Side-chain choices for a minibinder against the TipAS antibiotic-recognition domain

The surface this binder covers is a largely hydrophobic face of helices and connecting loops, lined with leucines, isoleucines and tyrosines. It belongs to a bacterial TipAS antibiotic-recognition domain-containing protein. None of these binders has been made or assayed; every structure and outcome is computed.

Target sequence: MLSLEGRDMMTAEATNDAEARVKAASTHLYEAMTHHFGPLDLGAHQPIVRAISEYAQRNREHDDAGIQQASAHVYEALSRHFGPLDLAANDPLVKALAEYGDACRAAGLKA

Starting binder, 71 residues: MSEEEKRDILDVFSDLVDRLEEKLKNFPPGSPERRRIAILALLDFLGVVAPLVGPIDLRVLRIGAKYAALI

Structure prediction before any mutation:
């Protein structure tokens, strides 16, 4: 299905520009995270994957008590892997976060 | 990792951000603790999913925007 209307082209260009900005900000934030934390390779972090899988299973079962426990396991695994974050010491990371938020707002946050 | 497994992981984080939003309503608007919790959660999310599907995947961007809105 092809649309060649000028308004569609302008709307698509505006959407593409906002999307491109979010993609660039997301890439930059990911690069800042990699610089700070080192390579982010989930294959080496089986406890995180296992905890997430437990969460998914409890969610499919609609097991509210199980979901709360699985959520805690996910956060514990993430905390062990990433450790504490000192935002004051990570100024490039803070700047990347701000740019990411700005780009998301400009792209039309779905509220 | 299979595409189904990646989709499941993204679905988990989509559910987690919704639950975090409810929890953060218990903090004063603009509190430093609320901001810190939301930032850490966003970084945790990206740290897990960006290596799996890439930082520019549309699902990553959509869920990430929900996290960013909590900051």
């Amino acid at each position: 299905m092809l649309s060649l209307e000028g308004r569609d082209m302008m709307t698509a260009e505006a959407t593409n520009d906002a999307e491109a900005r979010v993609k660039a900000a997301s890439t930059h934030l990911y690069e800042a995270m990699t610089h700070h934390f080192g390579p982010l390779d989930l294959g080496a972090h089986q406890p995180i994957v296992r905890a997430i899988s437990e969460y998914a299973q409890r969610n499919r079962e609609h097991d509210d008590a199980g979901i709360q426990q699985a959520s805690a396991h996910v956060y514990e695994a993430l905390s062990r892997h990433f450790g504490p974050l000192d935002l004051a010491a990570n100024d490039p990371l803070v700047k990347a976060l701000a740019e990411y938020g700005d780009a998301c707002r400009a792209a039309g946050l779905k509220a | 990792m299979s595409e189904e497994e990646k989709r499941d992981i993204l679905d988990v984080f989509s559910d987690l951000v919704d639950r975090l939003e409810e929890k953060l309503k218990n903090f004063p608007p603009g509190s430093p603790e609320r901001r810190r919790i939301a930032i850490l959660a966003l970084l945790d999310f990206l740290g897990v999913v960006a290596p799996l599907v890439g930082p520019i995947d549309l699902r990553v961007l959509r869920i990430g925007a929900k996290y960013a809105a909590l900051i």

The binder has three helices. Helix 1 lies along target Ile52 and Tyr55, helix 2 rests against target Met33, Leu78 and Leu97, and helix 3 reaches target Val22 and Cys104. Each round mutates the best binder so far, which I call the parent sequence.

Round 1 is p.Asp44Phe, in helix 2, and our model estimates that it greatly diminishes binding. The aspartate sits against target Leu78, whereas the variant cannot be placed reliably on the target. A ring beside a leucine sounds reasonable, but it may be too bulky here.

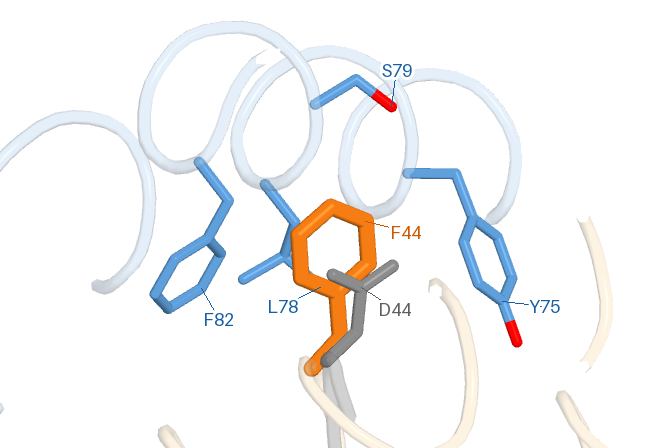
The p.Asp44Phe site, with the old side chain gray, the new one orange, and target Tyr75, Leu78, Ser79 and Phe82 blue. Dashes in these pictures mark polar contacts in a single prediction; the discussion ignores those that don't recur across predictions.

In round 2, the p.Pro55Glu variant is expected to bind far less avidly than the parent sequence. This loop proline touches target Thr27 and Tyr30, and its backbone hydrogen-bonds to target Ser26. Glutamate yields no dependable complex, perhaps because the loop needs proline's rigidity.

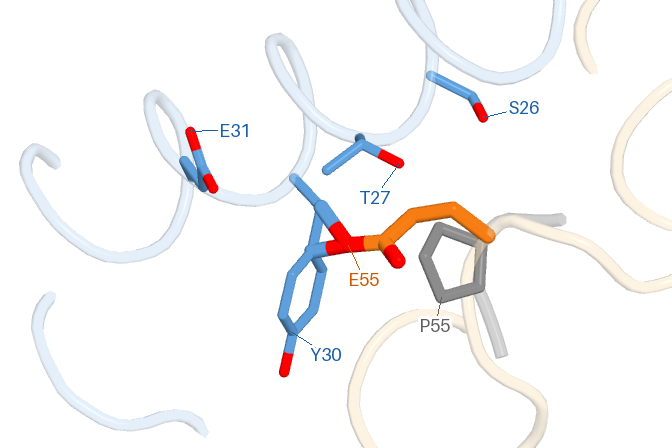
Mutation p.Pro55Glu beside target Ser26, Thr27 and Tyr30.

Round 3 pairs p.Asp15Trp with p.Ile56Gln, and predicted affinity stands below that of the parent sequence. Binder Asp15, in helix 1, hydrogen-bonds to target Tyr55, while the binder's loop residue Ile56 leans on target Lys23. The variant's placement is uncertain, and either mutation could be responsible.

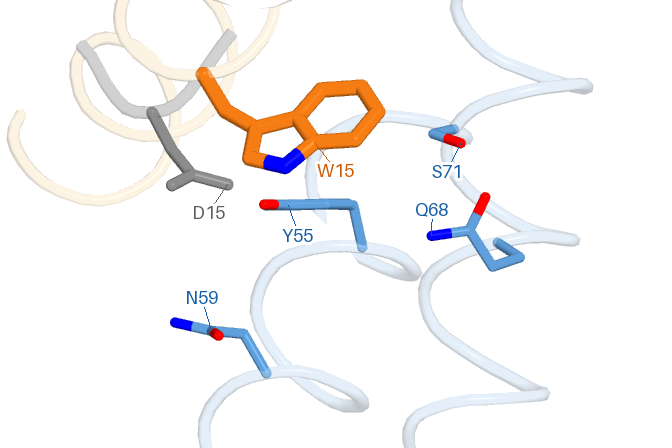
Mutation p.Asp15Trp near target Tyr55 and Asn59.

Round 4 combines p.Asp44Glu and p.Leu46Phe in helix 2, and the computed outcome is a large gain in binding. One methylene longer than aspartate, binder Glu44 keeps target Leu78 and reaches Phe82. Binder Phe46 keeps the leucine's partners, target Leu29 and Met33, and adds Ser26 and Tyr30. Elsewhere, binder Phe13 meets target Leu78, and binder Arg36 loses its hydrogen bond to the target Leu85 backbone. Fuller packing is a plausible cause, though neither mutation can be credited alone. Both enter the parent sequence.

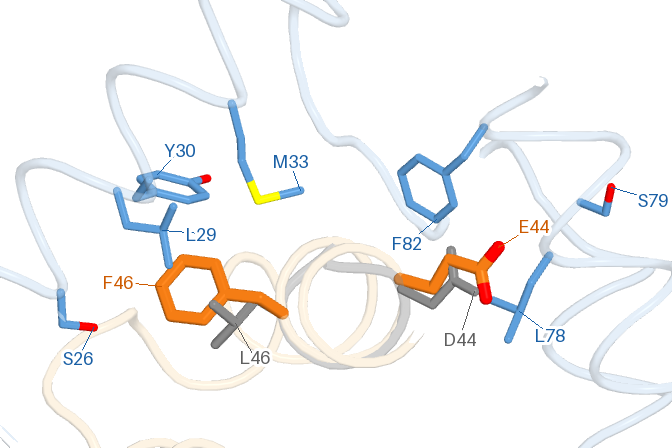
Mutations p.Asp44Glu and p.Leu46Phe among target Leu29, Tyr30, Met33, Leu78 and Phe82.

For round 5, p.Leu61Gln, our model estimates much weaker binding. This helix 3 leucine covers target Val22, and the variant has no trustworthy bound structure. A polar amide is probably a poor partner for valine's methyl groups.

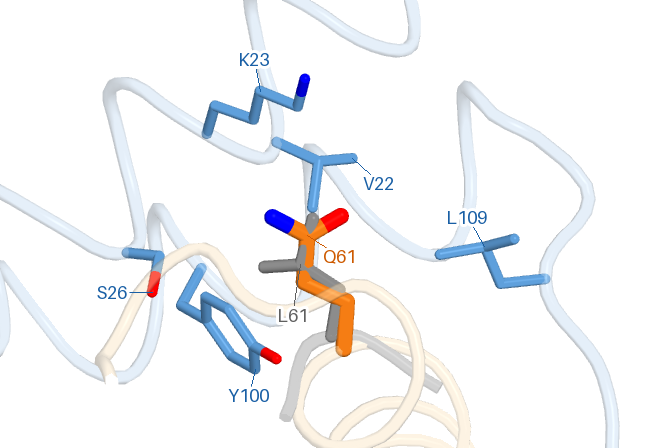
Mutation p.Leu61Gln near target Val22, Tyr100 and Leu109.

The round 6 variant, p.Asp15Trp with p.Arg19His, is predicted to bind far less avidly than the parent sequence. Both original helix 1 residues hydrogen-bond to target Tyr55. Tryptophan still touches that tyrosine without bonding to it, and the shorter histidine makes no lasting contact. The lost bonds seem to outweigh a salt bridge gained between binder Asp8 and target Arg60.

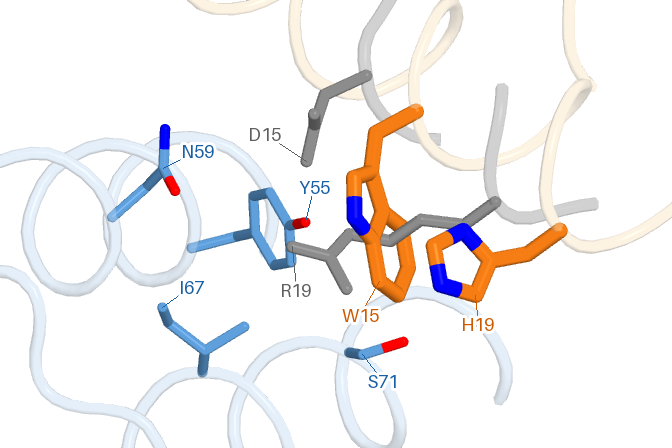
Mutations p.Asp15Trp and p.Arg19His around target Tyr55, Ile67 and Ser71.

Predicted affinity after p.Phe46Glu, in round 7, stands far below that of the parent sequence. Glutamate still reaches target Leu29 and Met33 but gives up Ser26 and Tyr30. Burying a charge against nonpolar side chains probably adds to the cost of removing the ring.

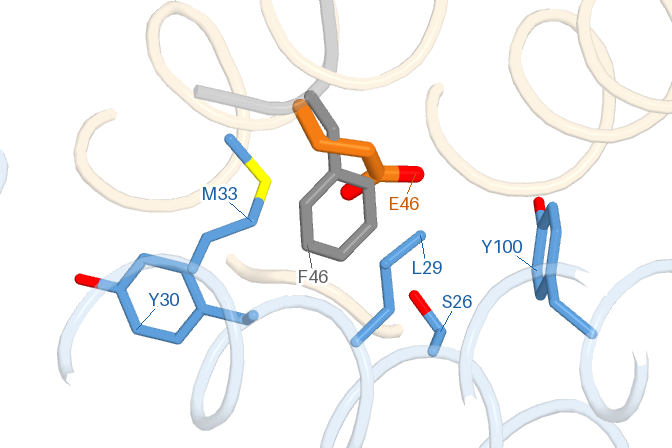
Mutation p.Phe46Glu facing target Leu29, Tyr30 and Met33.

Round 8 brings p.Glu44Gly and p.Val48Ala, and the modelled outcome is a heavy loss. Glycine only grazes target Leu78 and Phe82, where glutamate fits closely. Alanine keeps the valine's contact with target Leu42 but not Phe82. Both thus draw helix 2 side chains back from the same ring, and glycine may also loosen the helix.

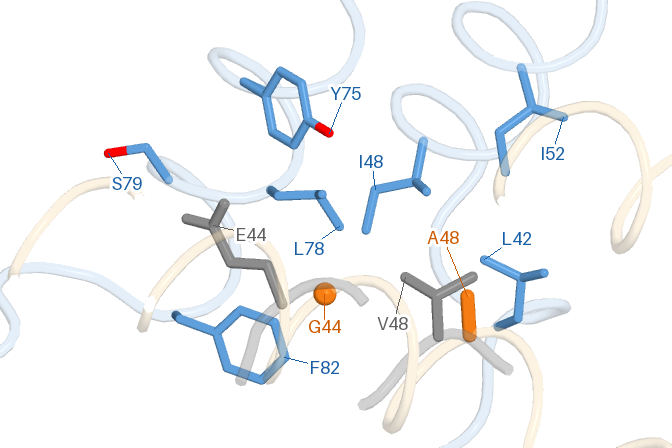
Mutations p.Glu44Gly and p.Val48Ala with target Leu42, Leu78 and Phe82.

In round 9, our model estimates that p.Asp15His with p.Phe46Ser sharply reduces binding. The pair replaces a hydrogen-bond partner of target Tyr55 and the ring lying against target Tyr30 and Met33. No reliable complex emerges to suggest which matters more.

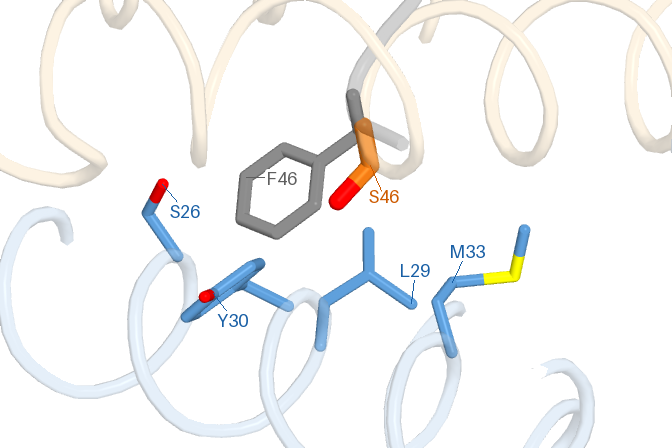
Mutation p.Phe46Ser opposite target Ser26, Leu29, Tyr30 and Met33.

Round 10's variant, p.Leu16Gly plus p.Arg19Phe, is expected to bind much less tightly than the parent sequence. Binder Leu16 nestles against target Tyr55 and Tyr75, and binder Arg19 bonds to the former. The new contacts are uncertain, but glycine has no side chain to pack, and a phenyl ring cannot supply arginine's hydrogen bond.

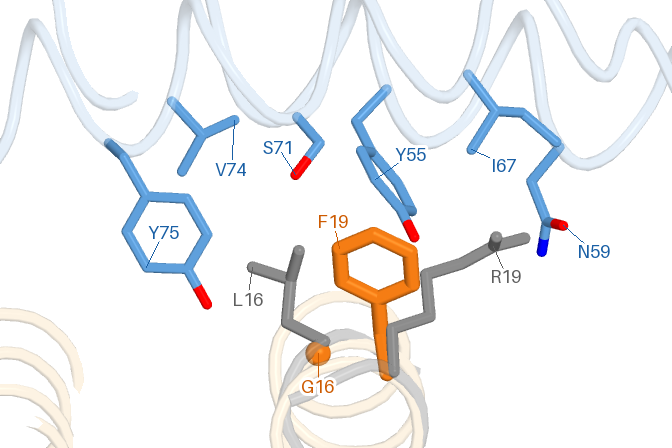
Mutations p.Leu16Gly and p.Arg19Phe, overlaid on the earlier design's pose, near target Tyr55 and Tyr75.

Round 11 is p.Leu43Phe, and computed affinity falls far below that of the parent sequence. This helix 2 leucine sits among target Met33, Leu85, Leu93 and Leu97. The ring picks up target Phe37 and Phe82 but drops Leu97, and binder Ala68 leaves target Tyr100. The pocket seems to suit leucine's shape, despite the aromatic neighbors on offer.

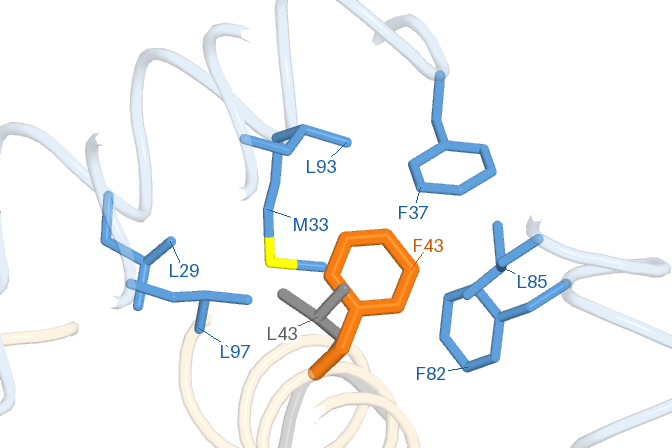
Mutation p.Leu43Phe amid target Met33, Phe37, Phe82 and Leu97.

For p.Ile39Val with p.Ile56Tyr, in round 12, the predicted outcome is a large loss. Binder Ile39, in helix 2, rests on target Leu97, which the shorter valine merely brushes. The tyrosine keeps target Lys23, adds Ser26 and hydrogen-bonds to Thr27. However, binder Phe46 loses target Met33 and binder Pro51 loses target Tyr30, so the new loop contacts may come at the expense of central packing.

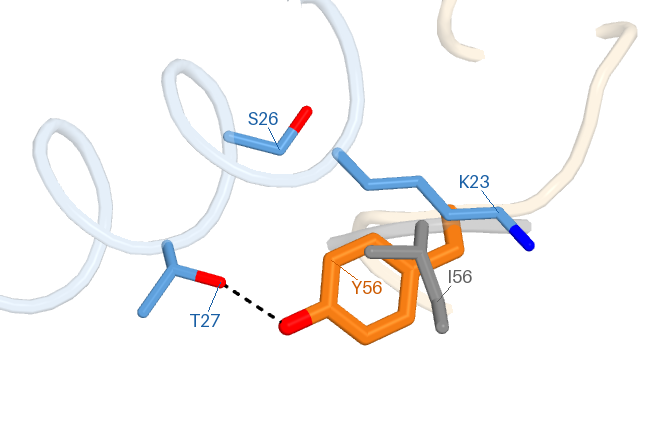
Mutation p.Ile56Tyr alongside target Lys23, Ser26 and Thr27.

Round 13 joins p.Phe46Trp and p.Leu61Lys, which our model estimates greatly weaken binding. Tryptophan retains the phenylalanine's partners and adds target Tyr100, while lysine keeps target Val22 and adds Leu109. Meanwhile binder Val48 comes off target Leu42, and binder Ala50 and Pro51 come off target Tyr30. The bigger ring may wedge helix 2 away, though a charge beside valine could also be to blame.

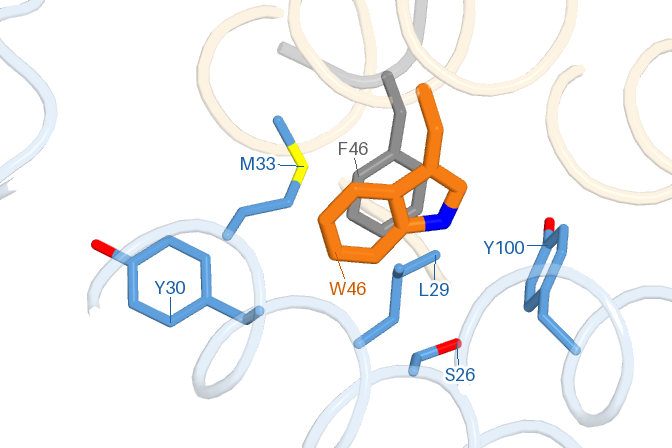
Mutation p.Phe46Trp with target Tyr30, Met33 and Tyr100.

In round 14, the p.Arg35Ile variant is expected to bind about as well as the parent sequence. Neither side chain at this helix 2 position touches the target consistently, which probably explains the indifference. The mutation is not kept.

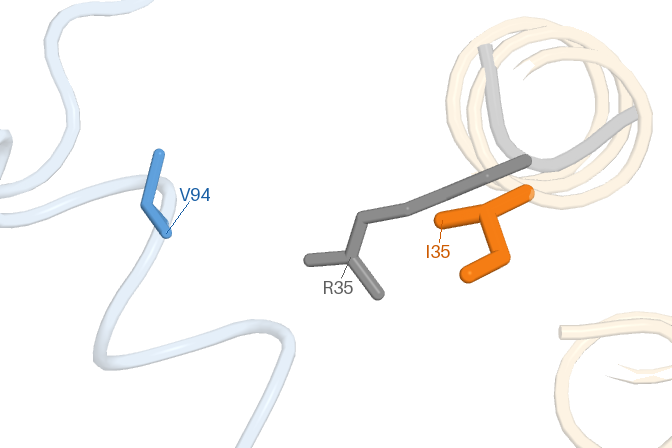
Mutation p.Arg35Ile shown with target Val94.

Modelled affinity after round 15, p.Glu44Phe with p.Phe46Trp, stands far below that of the parent sequence. The side chains facing target Leu78 and Met33 both grow, and no convincing bound arrangement results. Crowding would fit rounds 1 and 13, where the same rings appear separately.

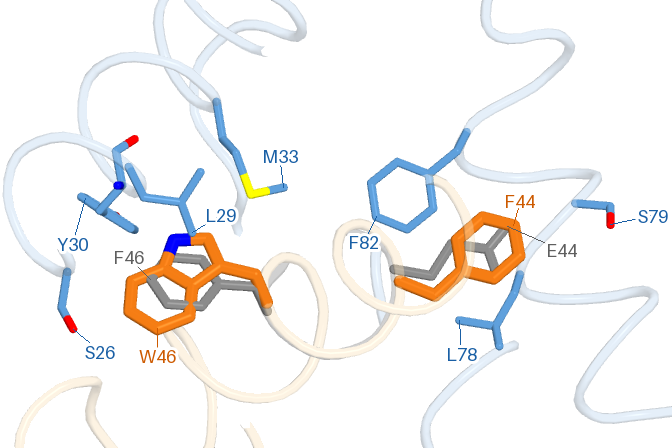
Mutations p.Glu44Phe and p.Phe46Trp among target Tyr30, Met33, Leu78 and Phe82.

Round 16 makes p.Glu44Tyr and p.Phe45His, and the computed result is a steep loss. Another ring replaces the glutamate against target Leu78 and Phe82. Binder Phe45 has no stable target contact, so histidine there might act through the binder's own fold. The variant's position is too uncertain to settle this.

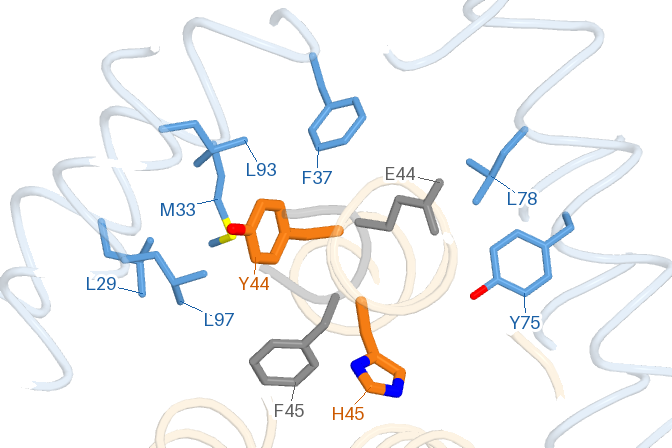
Mutations p.Glu44Tyr and p.Phe45His near target Met33, Tyr75, Leu78 and Leu97.

Round 17 is p.Leu42His, and our model estimates that it boosts binding. Like leucine, this helix 2 histidine lies against target Leu97 and Tyr100. Binder Leu61 gains target Tyr100 and binder Arg62 gains target Leu109, while binder Phe13, Phe46 and Pro51 lose target Leu78, Ser26 and Tyr30, respectively. A flat, polar ring may suit the tyrosine, but the contacts offer no clear explanation. The mutation joins the parent sequence.

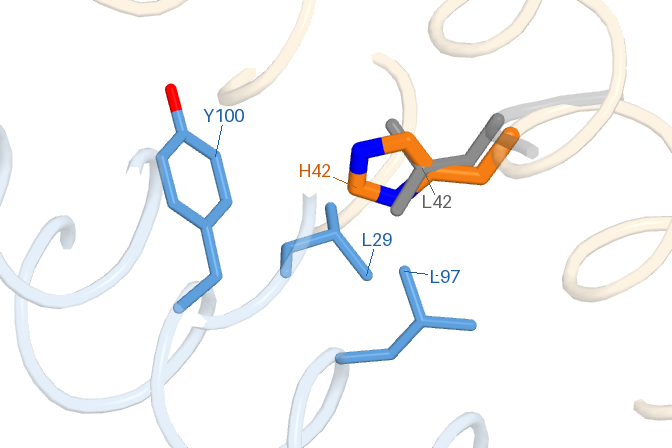
Mutation p.Leu42His beside target Leu29, Leu97 and Tyr100.

The round 18 variant, p.Leu40Lys with p.Lys66Glu, is predicted to bind more avidly than the parent sequence. In helix 2, binder Lys40 preserves the leucine's contact with target Leu85 and adds a hydrogen bond to target Ser79, as befits a hydrocarbon chain tipped with an amine. In helix 3, binder position 66 trades contact with target Ala111 for a backbone-to-backbone hydrogen bond with target Lys110. Binder Ala69 now covers target Ala111, and binder Ile39 reaches target Val94. Either mutation could account for the gain, and both are kept.

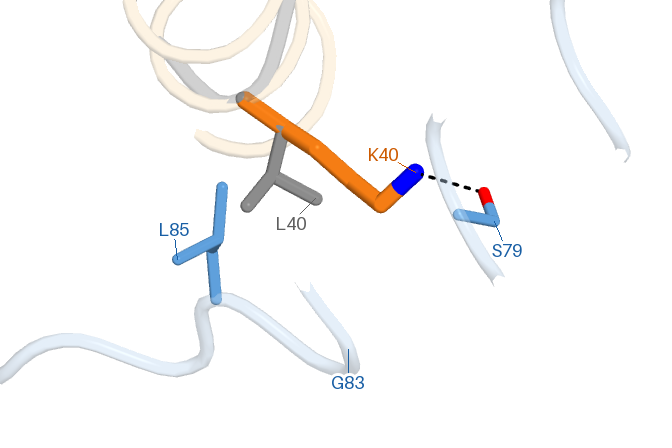
Mutation p.Leu40Lys next to target Ser79, Gly83 and Leu85.

The best design overall carries p.Leu40Lys, p.Leu42His, p.Asp44Glu, p.Leu46Phe and p.Lys66Glu. It is predicted to bind far better than the starting binder, through a confidently modelled interface.

Final sequence: MSEEEKRDILDVFSDLVDRLEEKLKNFPPGSPERRRIAIKAHLEFFGVVAPLVGPIDLRVLRIGAEYAALI

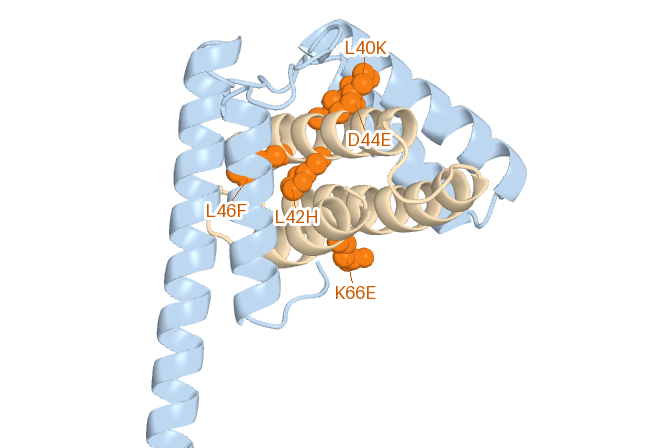
The whole final complex, with the target pale blue, the binder pale orange, and side chains that differ from the start as orange spheres.

For this target, the predictions favor carefully sized side chains along binder helix 2. That means leucine at 43 in the pocket around target Leu93 and Leu97, glutamate at 44 reaching target Leu78 and Phe82, and phenylalanine at 46 against target Leu29, Tyr30 and Met33. Polar residues that preserve packing also do well, namely histidine at 42 and lysine at 40, the latter tried only alongside glutamate at 66. Around this core, they favor keeping binder Asp15, Leu16 and Arg19 on target Tyr55, proline at loop position 55, and leucine at 61 over target Val22.

The clearest things to avoid, each predicted to be costly alone, are phenylalanine at binder position 43 or 44, glutamate at 46 or 55, and glutamine at 61. Paired mutations argue more tentatively against tryptophan at 15 or 46, replacing isoleucine at 56, and trimming 39, 44 or 48. Several variants gain local contacts while shedding others and are predicted to bind much more weakly, so judge a larger side chain by what happens across the whole interface.